Antibody substitutions against an HPr domain-containing protein

The target is an HPr domain-containing protein from Oscillospiraceae: MIQKTFTLHSQYGFHLRPAQVMVETMTPFASDIHIQTGNDSEADAKSLLGLMSLGLADRQSVQVEISGSDEAEAMSAMEQLFQTNFGE

The starting antibody Fv, with heavy (HC) and light (LC) chains each numbered sequentially: VH: QVQLVQSGAEVKKPGSSVKVSCKASGGYFVVDSISWVRQAPGQGLEYLGWIEALKDITKYNEKFKGRVTITADKSTSTAYMELSSLRSEDTAVYYCARLDVEEENNTILQYWGQGTMVTVSS VL: DVVMTQSPLSLPVTLGQPASISCRSSQSLVHGVGITYLYWFQQRPGQSPRRLIYKVSNRDSGVPDRFSGSGSGTDFTLKISRVEAEDVGVYYCMQDIQLIWTFGQGTKLEIK

A model of the two together, with the target as the first chain:
Amino acid sequence: MIQKTFTLHSQYGFHLRPAQVMVETMTPFASDIHIQTGNDSEADAKSLLGLMSLGLADRQSVQVEISGSDEAEAMSAMEQLFQTNFGE
Amino acid sequence: QVQLVQSGAEVKKPGSSVKVSCKASGGYFVVDSISWVRQAPGQGLEYLGWIEALKDITKYNEKFKGRVTITADKSTSTAYMELSSLRSEDTAVYYCARLDVEEENNTILQYWGQGTMVTVSS
Amino acid sequence: DVVMTQSPLSLPVTLGQPASISCRSSQSLVHGVGITYLYWFQQRPGQSPRRLIYKVSNRDSGVPDRFSGSGSGTDFTLKISRVEAEDVGVYYCMQDIQLIWTFGQGTKLEIK
Repeated sequence: MIQKTFTLHSQYGFHLRPAQVMVETMTPFASDIHIQTGNDSEADAKSLLGLMSLGLADRQSVQVEISGSDEAEAMSAMEQLFQTNFGE
Repeated sequence: QVQLVQSGAEVKKPGSSVKVSCKASGGYFVVDSISWVRQAPGQGLEYLGWIEALKDITKYNEKFKGRVTITADKSTSTAYMELSSLRSEDTAVYYCARLDVEEENNTILQYWGQGTMVTVSS
Repeated sequence: DVVMTQSPLSLPVTLGQPASISCRSSQSLVHGVGITYLYWFQQRPGQSPRRLIYKVSNRDSGVPDRFSGSGSGTDFTLKISRVEAEDVGVYYCMQDIQLIWTFGQGTKLEIK
């Protein structure tokens, strides 16, 4: 299991397009990938409904947990998504 | 079974407004976006805009410059498109669509309304 | 504005033969994470449109495998390996790189 904290930089927060980009990027990995906020909200990064329901805001910190056989590769892909701001 | 059911055909005079509804049936929810497209008789497709009803985010084709307003009522699972200051060139079939509906196993489904004919005539 | 240009605009095809439709965009459709926002739609006579292909080459659910999409950057192609009678209709390419769609002019496919 690997954990890392990211900061979201998005004018509209985590709206439909970045959520779709995350699902597409993460679905091919075998690992379990979870996004948590500082409260008790959590979502599967492979679930569009879950991600849209988190209510993530601009500049919000999020914790990502990845567990599985390809967890290192999945975290590297996650880092790239946040670094490129989901292509926005 | 999910369907998008649009309001009926309308005949309008120039300068008036029209509001077309698009209701999801069969347990449908507005987590994704709802898009609006029109097609003038014998013509191609033209985009009006979209709404992400969960976050109440809208974006419009600038060609319409404030003549288009898209809203949604989450409690009734109904989206609305209003076009104001109607002109004869606004005569078209208006469609609503949801193109990125996720089902179990990450299958992406699409749903289209049946279309609403709006005729703008003197 | 991103302009989408299709060719041909009219495409008569013999049943069972291949068909190919070209689409060009006025700008690259590749976005910052390498995703190309190019789509293909079909509208059968008297029906609502439906999406066939999303993000260049991915078939939507229920779309026959005789449909395939390819291309990159600004040049894209929809192919039908063997045209069937049910394929009659108008085909549109579309881009949504900035969340505002623009469509090509449409290609009318007919059986000759």

Every structure and effect on binding described here is computationally predicted rather than measured.

1. LC D96E, in CDR-L3, gives a predicted loss against the starting design, which remains the reference. The aspartate forms a salt bridge with target R17 and hydrogen bonds to it through its own backbone. Glutamate keeps the charge, yet the complex can no longer be modelled reliably, so its extra methylene may put the carboxylate out of register.

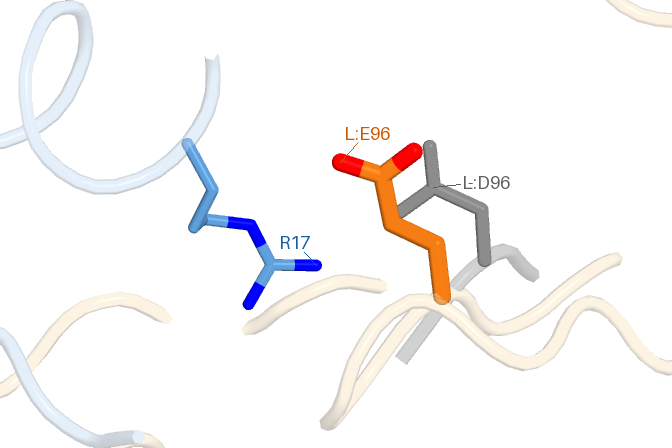
LC D96E beside target R17, with the old side chain gray, the new one orange and the target blue. These views use one predicted model apiece and draw its polar contacts as dashes; the text goes by what most predictions agree on, which may be fewer bonds.

2. HC L99D, in CDR-H3, brings a large predicted gain and becomes the reference. Leucine has no consistent target contact, whereas aspartate rests against target L16. HC K59 also engages target Y12 and HC V101 meets target L48, while HC E52 loses its hydrogen bonds to target H15 and L16. Since a charge is no natural partner for leucine, the benefit may come from a resettling of the loops.

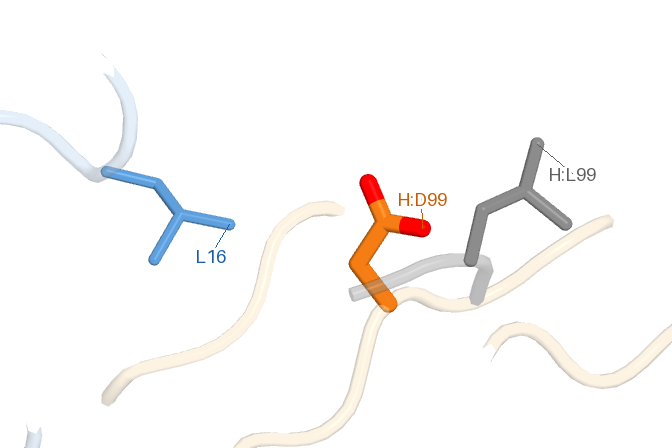
HC L99D near target L16, with the old binder laid onto the new pose.

3. With HC K55L, in CDR-H2, the modelled interface improves, and the substitution is carried forward. Lysine only grazes target G55, L56 and A57; leucine packs against target G13, H15 and G55, and HC E52 and L54 close onto target M52. These glycine-containing target loops seem to suit a compact hydrophobic group better than a long, charged one.

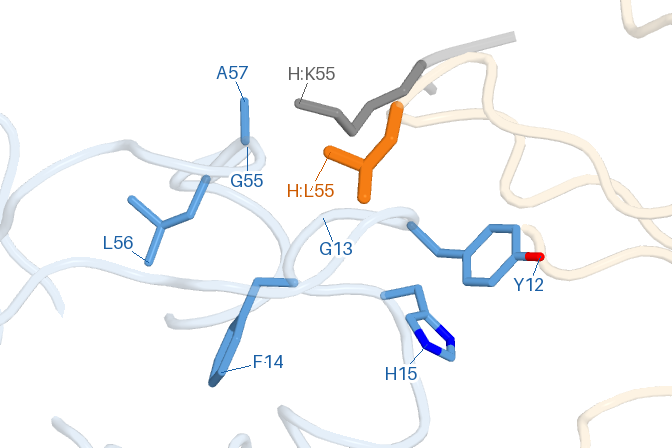
HC K55L among target G13, H15, G55 and their neighbours.

4. Computed binding goes up with LC H31S, in CDR-L1, making this candidate the reference. Histidine lies against target G87, which serine scarcely reaches, and HC W50 loses its contact with target Y12. The contacts do not explain the gain, though a smaller residue might ease crowding near the target's C-terminus.

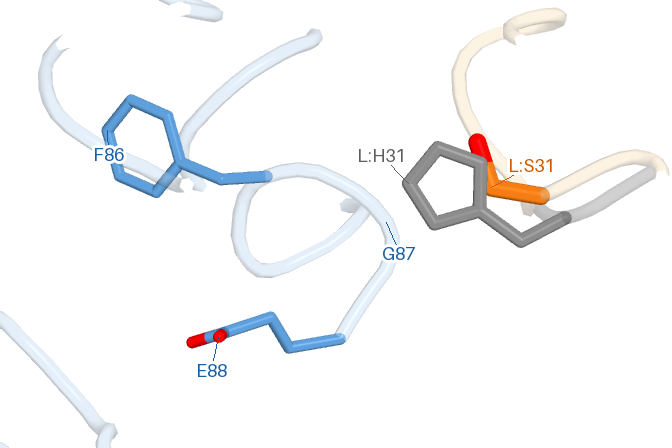
LC H31S next to target F86, G87 and E88.

5. HC L55K restores the CDR-H2 lysine, and the modelled interface deteriorates sharply. Lysine keeps leucine's contact with target G55 but not with H15, and a new contact between HC Y28 and target L49 does not compensate. Both directions of the swap thus favor leucine, which stays.

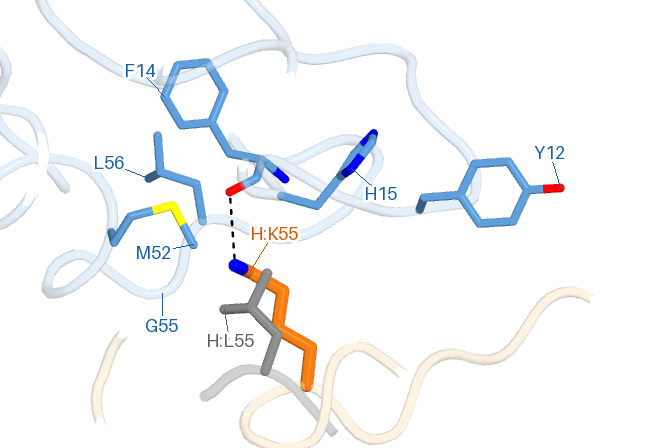
HC L55K with target H15, G55 and surrounding residues.

6. HC V30I, in CDR-H1, leaves computed binding about level, so the reference stands. Valine and isoleucine both lean on target L49, and the additional carbon finds no new partner.

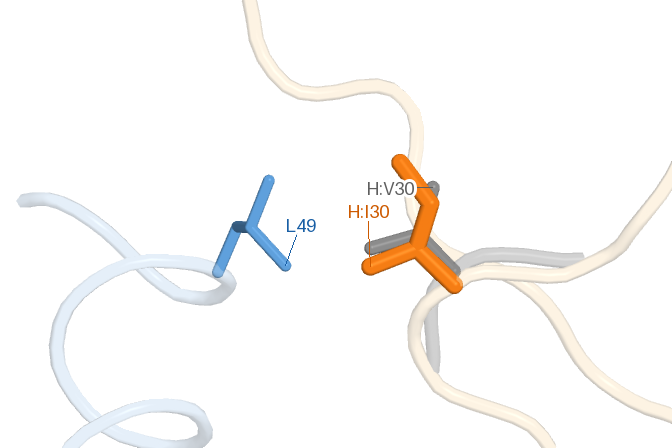
HC V30I beside target L49.

7. HC V30S, at the same position, makes little predicted difference and is not kept. Serine gives up target L49, and HC E52 and L54 leave target M52, but HC V101 picks up target L49 and HC D99 gains contact with target L16. Other residues may therefore cover for this one.

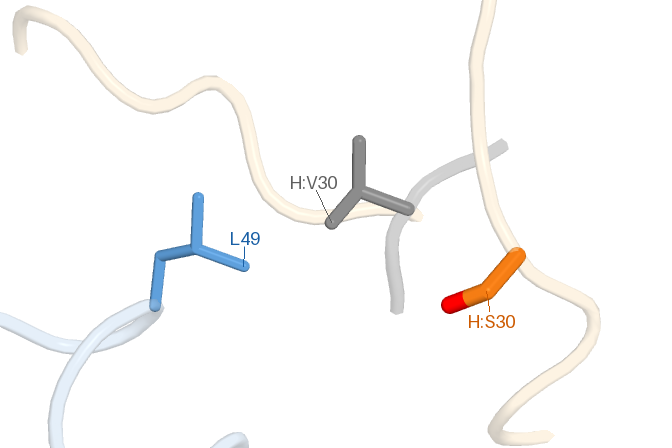
HC V30S beside target L49.

8. After HC V31I, also in CDR-H1, the modelled interface holds steady and the reference is unchanged. Valine touches target M52, while isoleucine reaches both M52 and L49. Wider coverage of this hydrophobic helix face does not by itself make a better candidate.

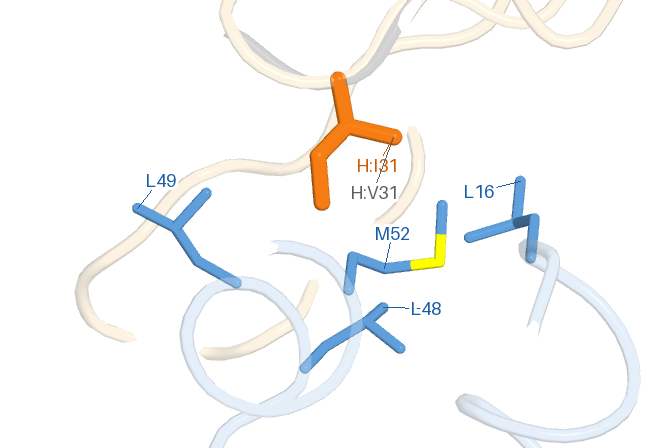
HC V31I facing target L16, L48, L49 and M52.

9. LC L99W, in CDR-L3, sends computed binding down, so leucine remains. Tryptophan retains the contacts with target Y12, H15 and R17 and adds E88. Elsewhere, LC K55 gains a hydrogen bond to target Q20, and HC E52 loses the one it makes in the reference to the target L16 backbone. The bulky ring may strain the fit despite touching more.

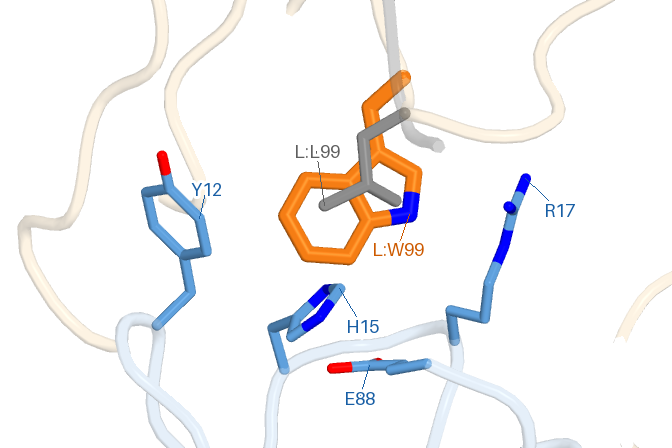
LC L99W among target Y12, H15, R17 and E88.

10. HC N106T, in CDR-H3, yields a predicted loss and is set aside. Asparagine packs against target V23 and L48 and hydrogen bonds to the backbone of target K46 and L48; threonine keeps only V23. HC W50 and E52 also come away from target H15. The shorter, branched side chain probably cannot reach the backbone groups that the amide does.

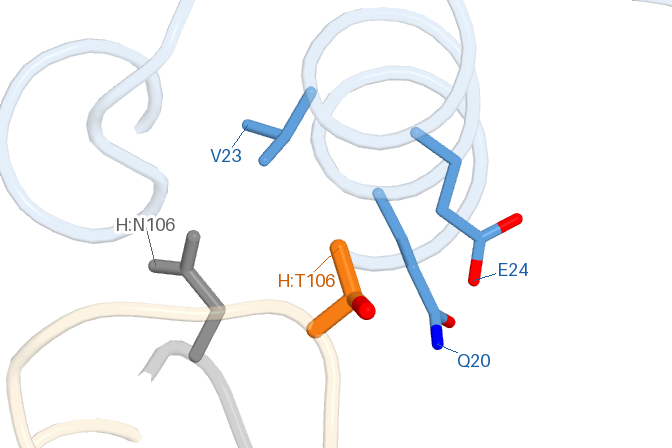
HC N106T near target Q20, V23 and E24, with the old binder laid onto the new pose.

11. Computed binding hardly moves with LC G32R, in CDR-L1, and glycine is retained. Glycine just brushes target T84 and G87, whereas arginine lies along T84 and hydrogen bonds to the target Q83 backbone. Ordering a flexible side chain, or losing the bond from HC E52 to target L16, may offset these additions.

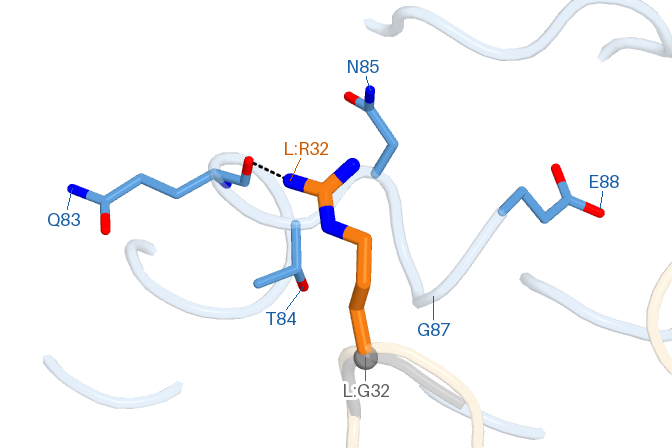
LC G32R alongside target Q83, T84, N85, G87 and E88.

12. LC V33Q, next along CDR-L1, is predicted to be about neutral, leaving the reference in place. Valine contacts target V21, F86 and G87; glutamine contacts target L81 and F86 and hydrogen bonds to T84. This looks like an even trade between a nonpolar and a polar way of meeting the surface.

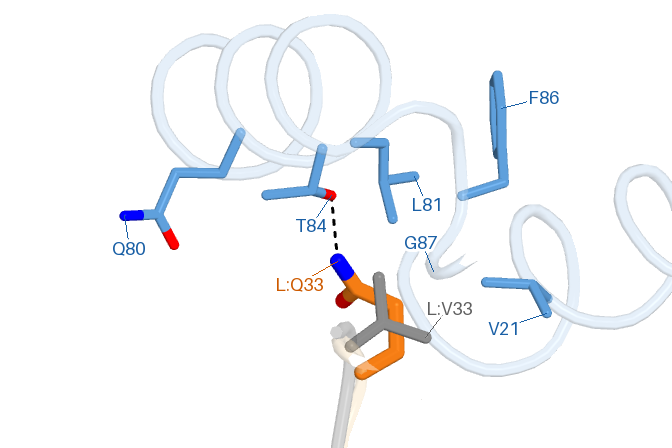
LC V33Q with target V21, L81, T84, F86 and nearby residues.

13. The modelled interface deteriorates with LC Y37F, in CDR-L1, so tyrosine stays. Either ring sits against target R17, and no lost contact accounts for the result. The hydroxyl may help organize the polar surroundings of that arginine, but this is conjecture.

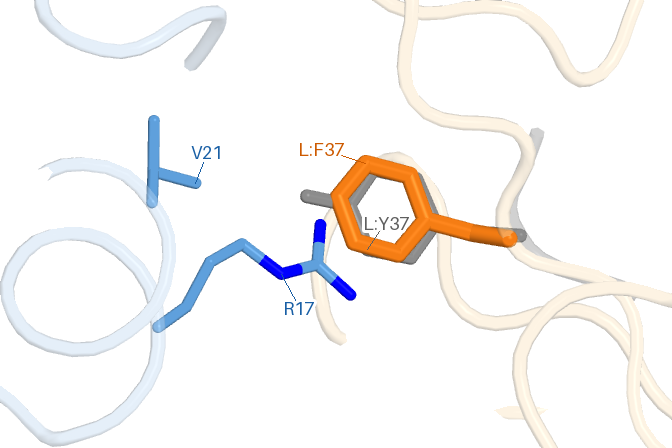
LC Y37F beside target R17 and V21.

14. HC I108N, in CDR-H3, lowers computed binding and is dropped. Isoleucine nestles among target L16, Q20 and L48, while asparagine only skims Q20. Neighbouring contacts go too, including HC E103 with target L49 and HC N106 with target V23. An amide is probably a poor replacement for a hydrocarbon between two leucines.

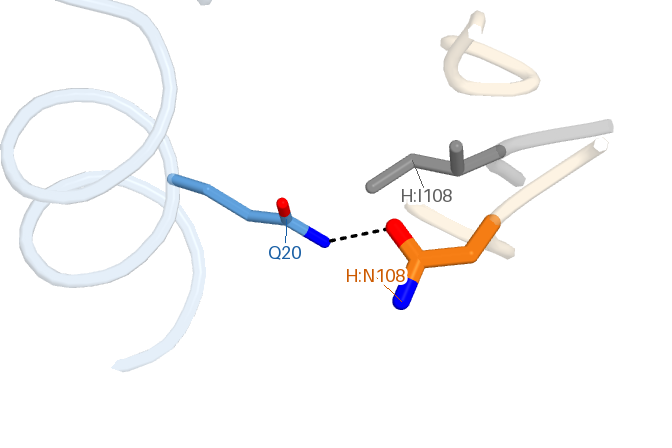
HC I108N near target Q20, with the old binder laid onto the new pose.

15. LC K55R, in CDR-L2, produces no clear predicted change, and the reference keeps lysine. Both residues form a salt bridge with target E24, suggesting that either shape can deliver the positive charge.

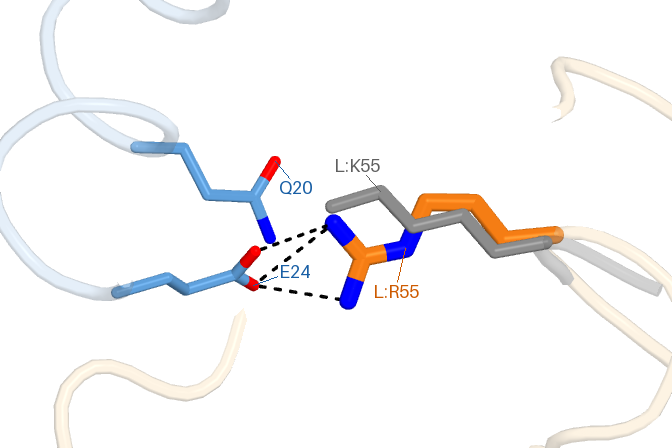
LC K55R opposite target Q20 and E24.

16. LC D96A, in CDR-L3, causes a large predicted loss and is not adopted. Alanine removes the carboxylate that pairs with target R17, and the binder's placement becomes uncertain, so its new contacts cannot be read. Together with the glutamate candidate, this suggests that both charge and length matter here.

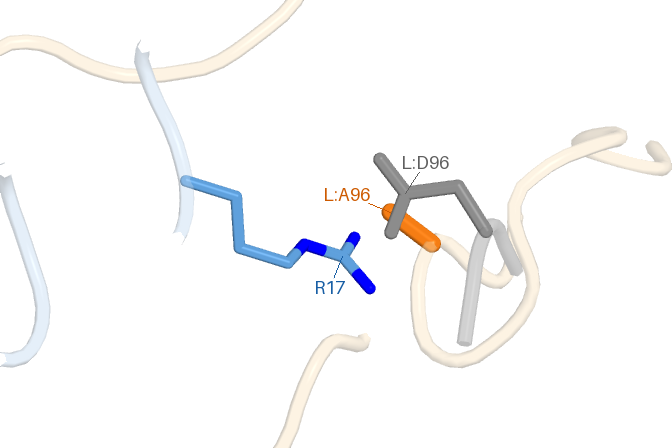
LC D96A beside target R17, with the variant laid onto the earlier design's pose.

The best design carries HC K55L/L99D and LC H31S, with a confidently modelled interface and a large predicted gain over the start: VH: QVQLVQSGAEVKKPGSSVKVSCKASGGYFVVDSISWVRQAPGQGLEYLGWIEALLDITKYNEKFKGRVTITADKSTSTAYMELSSLRSEDTAVYYCARDDVEEENNTILQYWGQGTMVTVSS VL: DVVMTQSPLSLPVTLGQPASISCRSSQSLVSGVGITYLYWFQQRPGQSPRRLIYKVSNRDSGVPDRFSGSGSGTDFTLKISRVEAEDVGVYYCMQDIQLIWTFGQGTKLEIK

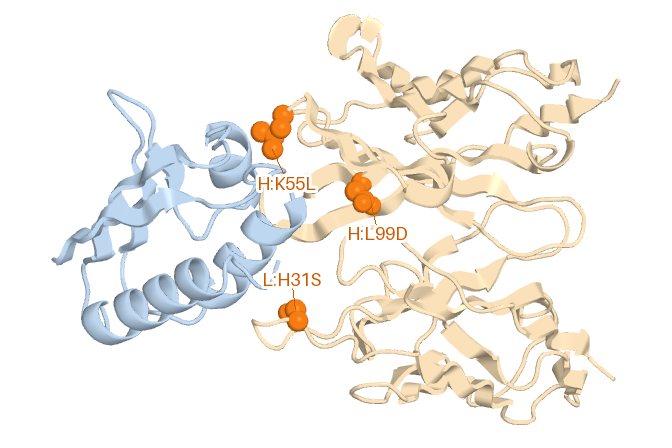
The final complex, with the target pale blue, the binder pale orange and side chains that differ from the start as orange spheres.

For this target, the predictions favor a close fit around R17: aspartate at LC 96 for the salt bridge, tyrosine at LC 37 and leucine at LC 99. In CDR-H3, they favor hydrophobic HC I108 between target L16 and L48, and the amide of HC N106 against the target backbone. Aspartate at HC 99 gives the largest predicted gain, perhaps indirectly, since it has no steady contact in the final model. Leucine suits HC 55, against target H15 and G55, and a small serine does better than histidine at LC 31.

HC 30, HC 31, LC 32 and LC 33 tolerate the alternatives tried, and either lysine or arginine at LC 55 serves target E24. The predictions argue against lengthening or removing the acid at LC 96, lysine at HC 55, tryptophan at LC 99, removing the LC Y37 hydroxyl, shortening HC N106 and making HC 108 polar.